# Side chains at the interface of a FliJ minibinder

A phenylalanine sits on a helix of the flagellar protein FliJ from Zooshikella, its aromatic ring amid glutamines, leucines and tyrosines, with charged residues farther out. This mixed surface is the target site for an 86-residue minibinder.

Target sequence: MEMKRSDRLSTVLRVAEVKEAKVAKQFGRLQEQLLYEQKKLEQLLNYETEYQENAKPAAGRPVTVRRLQQMSQFLTQLTQAVHQQQQQVDNINKHCESLRDVWVEAHQHTQTMQQLLDRYRQEEQRQEEKQEQQDADEVNTQQFIRGKQGQ

Starting binder: MERFVARFLRLSKSDRILVLRRLLRKAKSEGNEQAVSLVKTAIRMVKDISSDDSDDPDRFDQKMFFRFIAFLFSSSEAVSEILEEV

In silico complex, binder last:
Amino acid sequence: MEMKRSDRLSTVLRVAEVKEAKVAKQFGRLQEQLLYEQKKLEQLLNYETEYQENAKPAAGRPVTVRRLQQMSQFLTQLTQAVHQQQQQVDNINKHCESLRDVWVEAHQHTQTMQQLLDRYRQEEQRQEEKQEQQDADEVNTQQFIRGKQGQ
Amino acid sequence: MERFVARFLRLSKSDRILVLRRLLRKAKSEGNEQAVSLVKTAIRMVKDISSDDSDDPDRFDQKMFFRFIAFLFSSSEAVSEILEEV
Repeated sequence: MEMKRSDRLSTVLRVAEVKEAKVAKQFGRLQEQLLYEQKKLEQLLNYETEYQENAKPAAGRPVTVRRLQQMSQFLTQLTQAVHQQQQQVDNINKHCESLRDVWVEAHQHTQTMQQLLDRYRQEEQRQEEKQEQQDADEVNTQQFIRGKQGQ
Repeated sequence: MERFVARFLRLSKSDRILVLRRLLRKAKSEGNEQAVSLVKTAIRMVKDISSDDSDDPDRFDQKMFFRFIAFLFSSSEAVSEILEEV
């Protein structure tokens, strides 16, 4: 059976659908990572706020030099971690934006191919119906001619 | 995360130090210098505590230190495994 134009396009459409699905899966995994890293940032910000609010000197209670050194080291490391985590979130977010653009392009390509396939199938169906009517008319004419000649 | 913090705070002084020493070894093996520094400080803090009383400001600091230490391990699996060994 000869390959129709719609059959060839159907193969191209399936390739486009596989590509779109692959990008969608990559995008979904990256979005999950972004949410995870954003939650980690939220936790760090909460820790930073809680520590700053509760590290106030208690009235009348002396604070040792060791305690001050521990507090300073902790706050310095916590602030650095917040900064580093913010950069990580920003980098992943930029990657998500880039991958979203790739997905949008892949989706639009798939939609275009689907619309074109639909048009080809409609056209081919109309041509097949037209040919079938012509074939039926030809057979009837040949039967009419043979009946008249035999007569 | 808060489940692990609560479990750590319920441990005896000696068990808290044991957990922290195992975390220190893990941090050193992973090359996690920030975690190494913080865990060493946490060990010193726990050793300096004379009491486990609930109103102790050192208890608040231990909570905050352990939360941050657990955060520095990118997987809670390591923290969970070490806590369960004790």

All structures and outcomes here come from computation rather than measurement, and real binding may differ.

The phenylalanine is F74 of the target, and the binder meets the site with its third and fourth helices. Each candidate carries one or two replacements in the binder and is compared with the parent sequence, the best design up to that point. Both chains have an arginine at position 67, so keep track of which is meant.

## R67I

R67I ranks lower than the parent sequence. The binder's R67, on helix 4, lies against target Y47 and forms a salt bridge with target E50. Isoleucine is shorter, branched and uncharged, so it cannot pair with a glutamate. The model no longer places the binder with confidence, which leaves no new contacts to interpret.

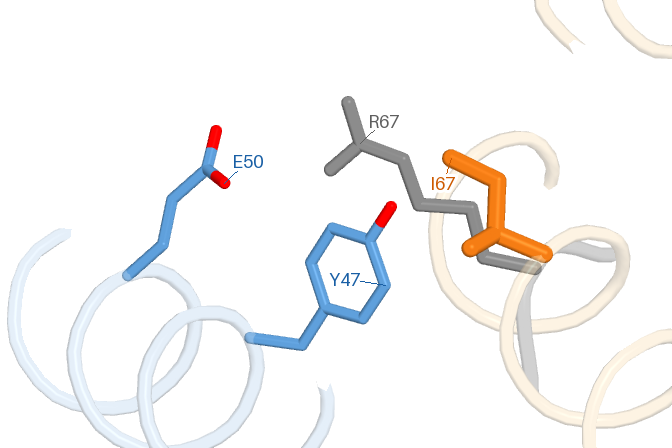
R67I beside target Y47 and E50, with the old side chain in gray, the new one in orange and target residues in blue. Throughout, dashed lines are the polar contacts of just the one model drawn; the discussion ignores those that don't recur across predictions.

## Q34K

Q34K scores about level with the parent sequence, and Q34 stays. On helix 3, this glutamine hydrogen-bonds to the backbone of target Q77, whereas lysine reaches target Q84. Elsewhere, binder D58 gains a salt bridge with target R61, and binder L38 slips off target Q77. The gains and losses may simply cancel.

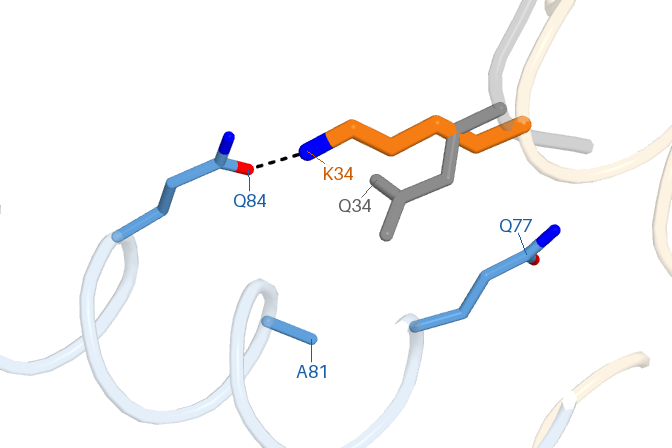
Q34K with target Q77, A81 and Q84.

## D56T and F65L

Together, D56T and F65L leave the ranking essentially unchanged, and neither is kept. Binder position 56 lies in a loop and has no lasting target contact with either side chain. On helix 4, leucine rests against target F74 as phenylalanine did, suggesting that this contact does not require a second aromatic ring.

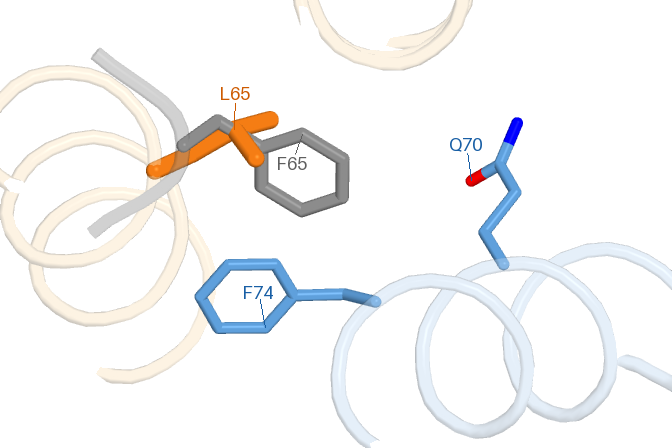
F65L with target Q70 and F74.

## Q34Y

The calculation disfavors Q34Y. A bulky, rigid ring takes the place of the flexible amide that bonds to the backbone of target Q77, and the predicted binding arrangement becomes uncertain. Since lysine is tolerated here, shape may matter more than that particular bond.

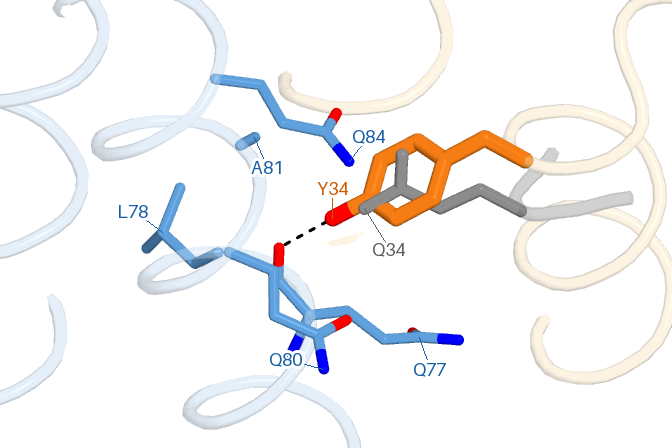
Q34Y with target Q77, L78, Q80, A81 and Q84.

## D61I

D61I outperforms the parent sequence in silico and is carried forward. The aspartate, on helix 4, forms a salt bridge with target R67. Isoleucine gives that up and packs against the same arginine and target M71. An arginine has a hydrocarbon stem as well as a charged tip, and covering nonpolar surface here seems to be worth more than pairing the charges.

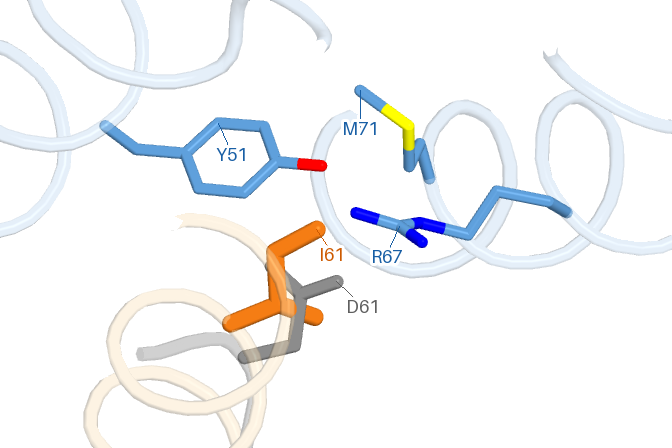
D61I with target Y51, R67 and M71.

## D48E

D48E ranks much the same as the parent sequence, which keeps D48. Either acid on helix 3 lies against target R66 and forms a salt bridge with it. The flexible arginine can probably accommodate the extra methylene group without gaining anything from it.

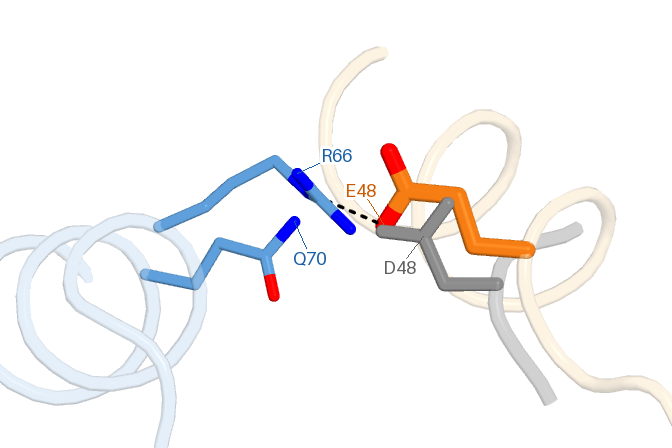
D48E with target R66 and Q70.

## T41L

T41L scores above the parent sequence and is adopted. In the parent, this helix 3 threonine packs only against target Q70, while leucine extends to Q73 and F74 as well. A longer nonpolar side chain plausibly covers the target's aromatic ring better. Nearby, the backbone of binder L38 gains a hydrogen bond to target Q77 as binder S37 loses its own, and binder D48 bonds to target Q70.

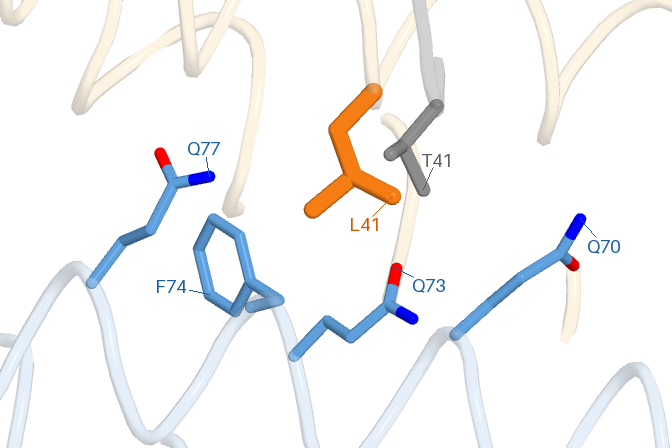
T41L with target Q70, Q73, F74 and Q77.

## F65Q

With F65Q, the candidate ranks worse, so F65 remains. Glutamine still touches target F74, but it puts a polar amide where phenylalanine and leucine offer hydrocarbon, probably a poor match for the ring. The salt bridge between binder K63 and target E50 also disappears, as does the L38 backbone bond, and binder R44 moves close to the like-charged target R66.

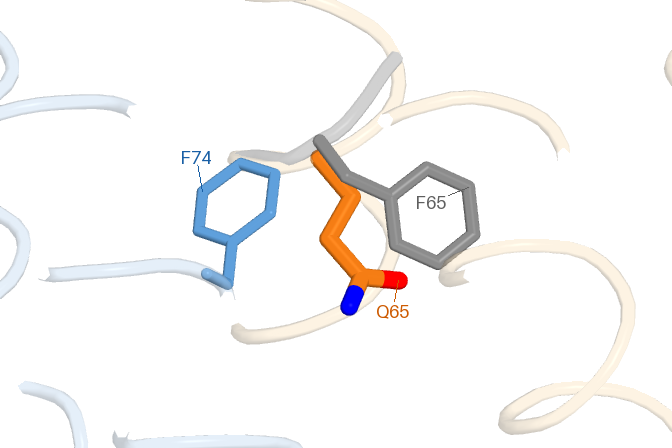
F65Q with target F74.

## K63H

K63H ranks far below the parent sequence. The lysine on helix 4 forms a salt bridge with target E50, but histidine, shorter and mostly neutral, finds no stable partner on the target. The binder's L38 backbone bond is lost too. The size of the drop suggests that a positive charge within reach of E50 matters greatly.

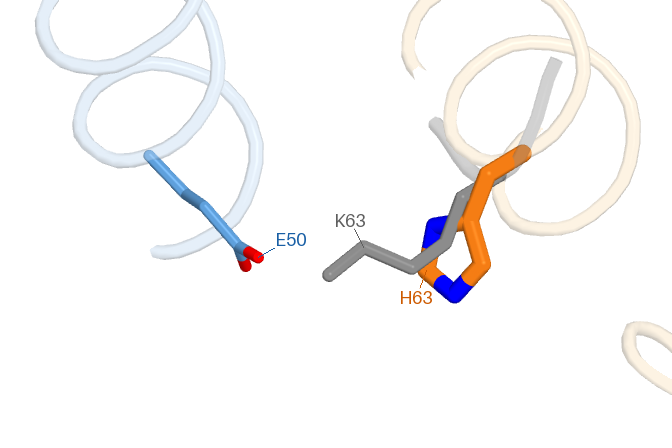
K63H with target E50.

## M64N

M64N underperforms in silico. From helix 4, methionine nestles among target Y47, E50, Y51 and F74, while asparagine keeps only Y51 and F74. A short polar side chain likely fills this largely aromatic patch less well, and the added contact between binder I61 and target R67 does not make up for it.

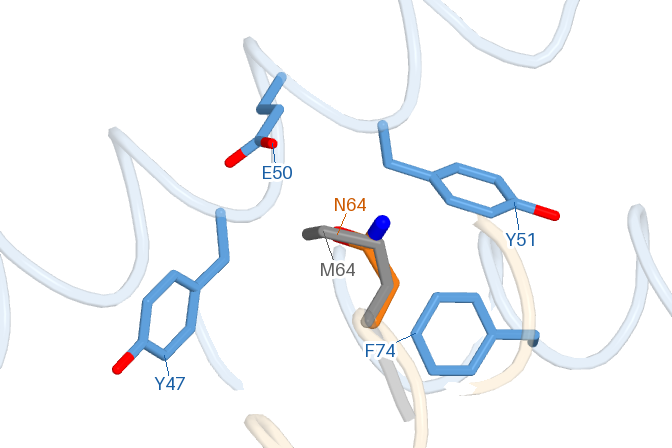
M64N with target Y47, E50, Y51 and F74.

## I61D

I61D, a return to the starting residue, scores below the parent sequence, and I61 stays. Aspartate recovers the salt bridge with target R67 but gives up the packing on target M71, while binder R44 again approaches target R66. The preference for isoleucine thus holds in both directions, with or without L41 in the binder.

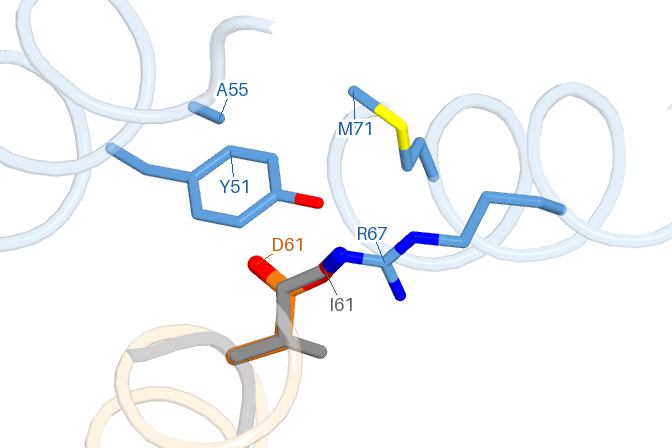
I61D with target Y51, A55, R67 and M71.

## F60Y

F60Y is disfavored by the calculation. The phenylalanine on helix 4 lies across target E50, Y51, N54 and A55. Tyrosine hydrogen-bonds to the backbone of E50 but retains its packing only with N54, and the binder loses both the K63 salt bridge and the L38 backbone bond. Satisfying the hydroxyl may pull the ring out of its seat, so a new hydrogen bond need not be a net gain.

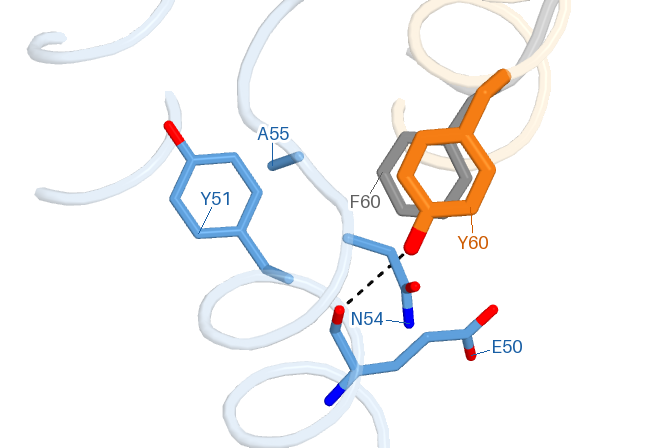
F60Y with target E50, Y51, N54 and A55.

## R67A

The R67A candidate ranks lower, and the binder keeps its arginine. Alanine still touches target Y47 but cannot form the salt bridge with target E50, and the L38 backbone bond goes as well. Both uncharged replacements at this position fare worse, which points to the charge, and perhaps the reach, of arginine.

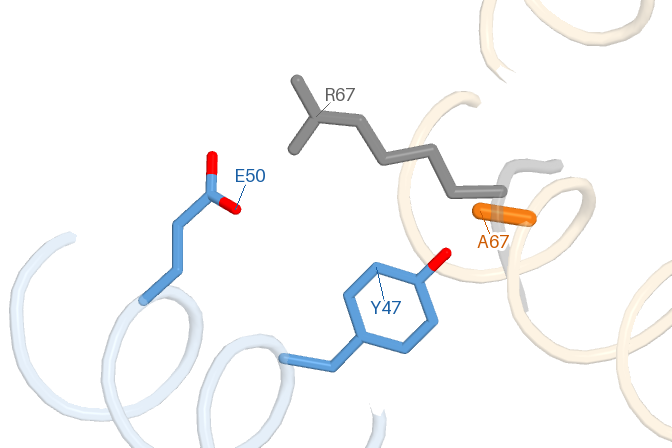
R67A with target Y47 and E50.

## Q34N and R44K

Q34N combined with R44K ranks worse, and both are dropped. In the current parent sequence, Q34 rests on target A81, whereas the shorter asparagine only grazes target Q84. Also on helix 3, R44 brushes target Q70 and Q73, and lysine brushes just Q70. Binder D48 stops packing against target R66, and the L38 backbone bond is lost. Helix 3 may sit more loosely, but neither replacement can be singled out as the cause.

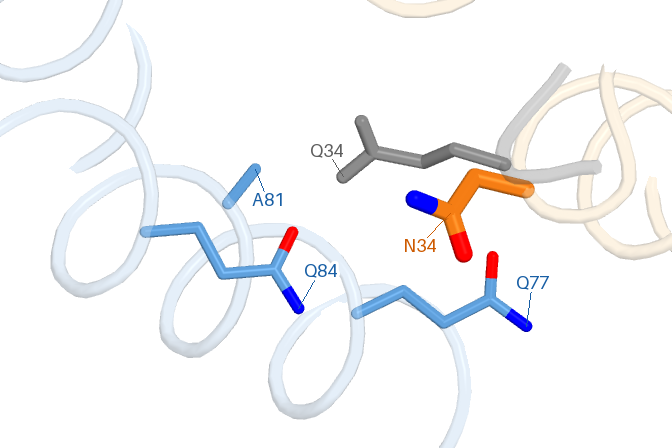
Q34N with target Q77, A81 and Q84.

## F65M and F71W

The pair F65M and F71W ranks higher and enters the parent sequence. Methionine preserves the nonpolar contact with target F74. Farther along helix 4, F71 packs against target K40, Q43, L44 and Y47. Tryptophan keeps K40, L44 and Y47, reaches Q85 and hydrogen-bonds to the backbone of K40, while binder S37 regains its bond to target Q77. The indole offers both a broad face and a hydrogen-bond donor, which may help, but the credit belongs to the pair because neither replacement is tested alone.

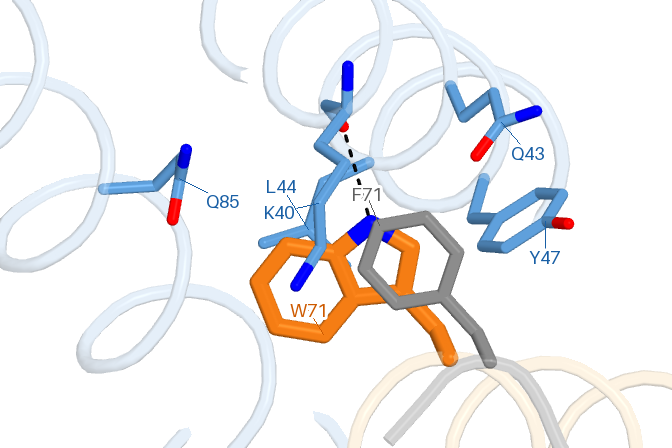
F71W with target K40, Q43, L44, Y47 and Q85.

## M45W

M45W is favored by the calculation and is kept. The methionine on helix 3 lies against target R67 and Q70, and tryptophan extends that contact to M71. Its flat ring system is well suited to covering these long side chains, a likely source of the gain. Binder D48 also trades its hydrogen bond to target Q70 for a salt bridge with target R67, while binder I61 picks up target Y51 and binder W71 picks up target Q43.

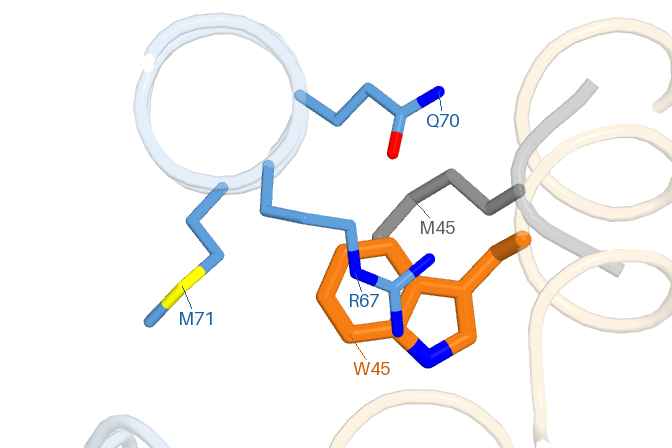
M45W with target R67, Q70 and M71.

## The resulting design

The best design overall carries T41L, M45W, D61I, F65M and F71W. It ranks far higher than the starting binder, and its interface is predicted with confidence.

Final binder: MERFVARFLRLSKSDRILVLRRLLRKAKSEGNEQAVSLVKLAIRWVKDISSDDSDDPDRFIQKMMFRFIAWLFSSSEAVSEILEEV

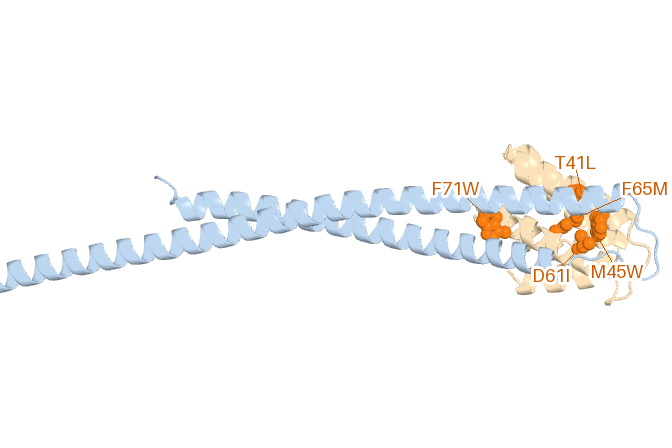
The whole final complex, with the target in pale blue, the binder in pale orange and side chains that differ from the start as orange spheres.

## What this target wants from a binder

The predictions favor nonpolar cover around target F74, supplied by binder L38, L41, M64, M65 and F68. Of these, L38 and F68 are never varied, so their role rests on modelled contacts alone. Position 41 prefers leucine to threonine, and position 65 appears to accept several hydrophobic side chains. Near target M71 and R67, the calculation favors isoleucine at binder position 61 and tryptophan at 45. Binder F60 suits the patch around target Y51, and W71 fits beside target K40 and L44, although it is supported only together with M65.

Charge is favored in specific places. Target E50 calls for long, positive side chains at binder positions 63 and 67, with K63H the most damaging replacement in the predictions. Opposite target R66, either acid serves at binder position 48, and position 34 accepts glutamine or lysine.

The predictions argue against removing either positive partner of target E50, placing polar amides at binder positions 64 or 65, and introducing tyrosine at 34 or 60. They also argue against an acid at position 61, where nonpolar packing is expected to serve better than the salt bridge it displaces.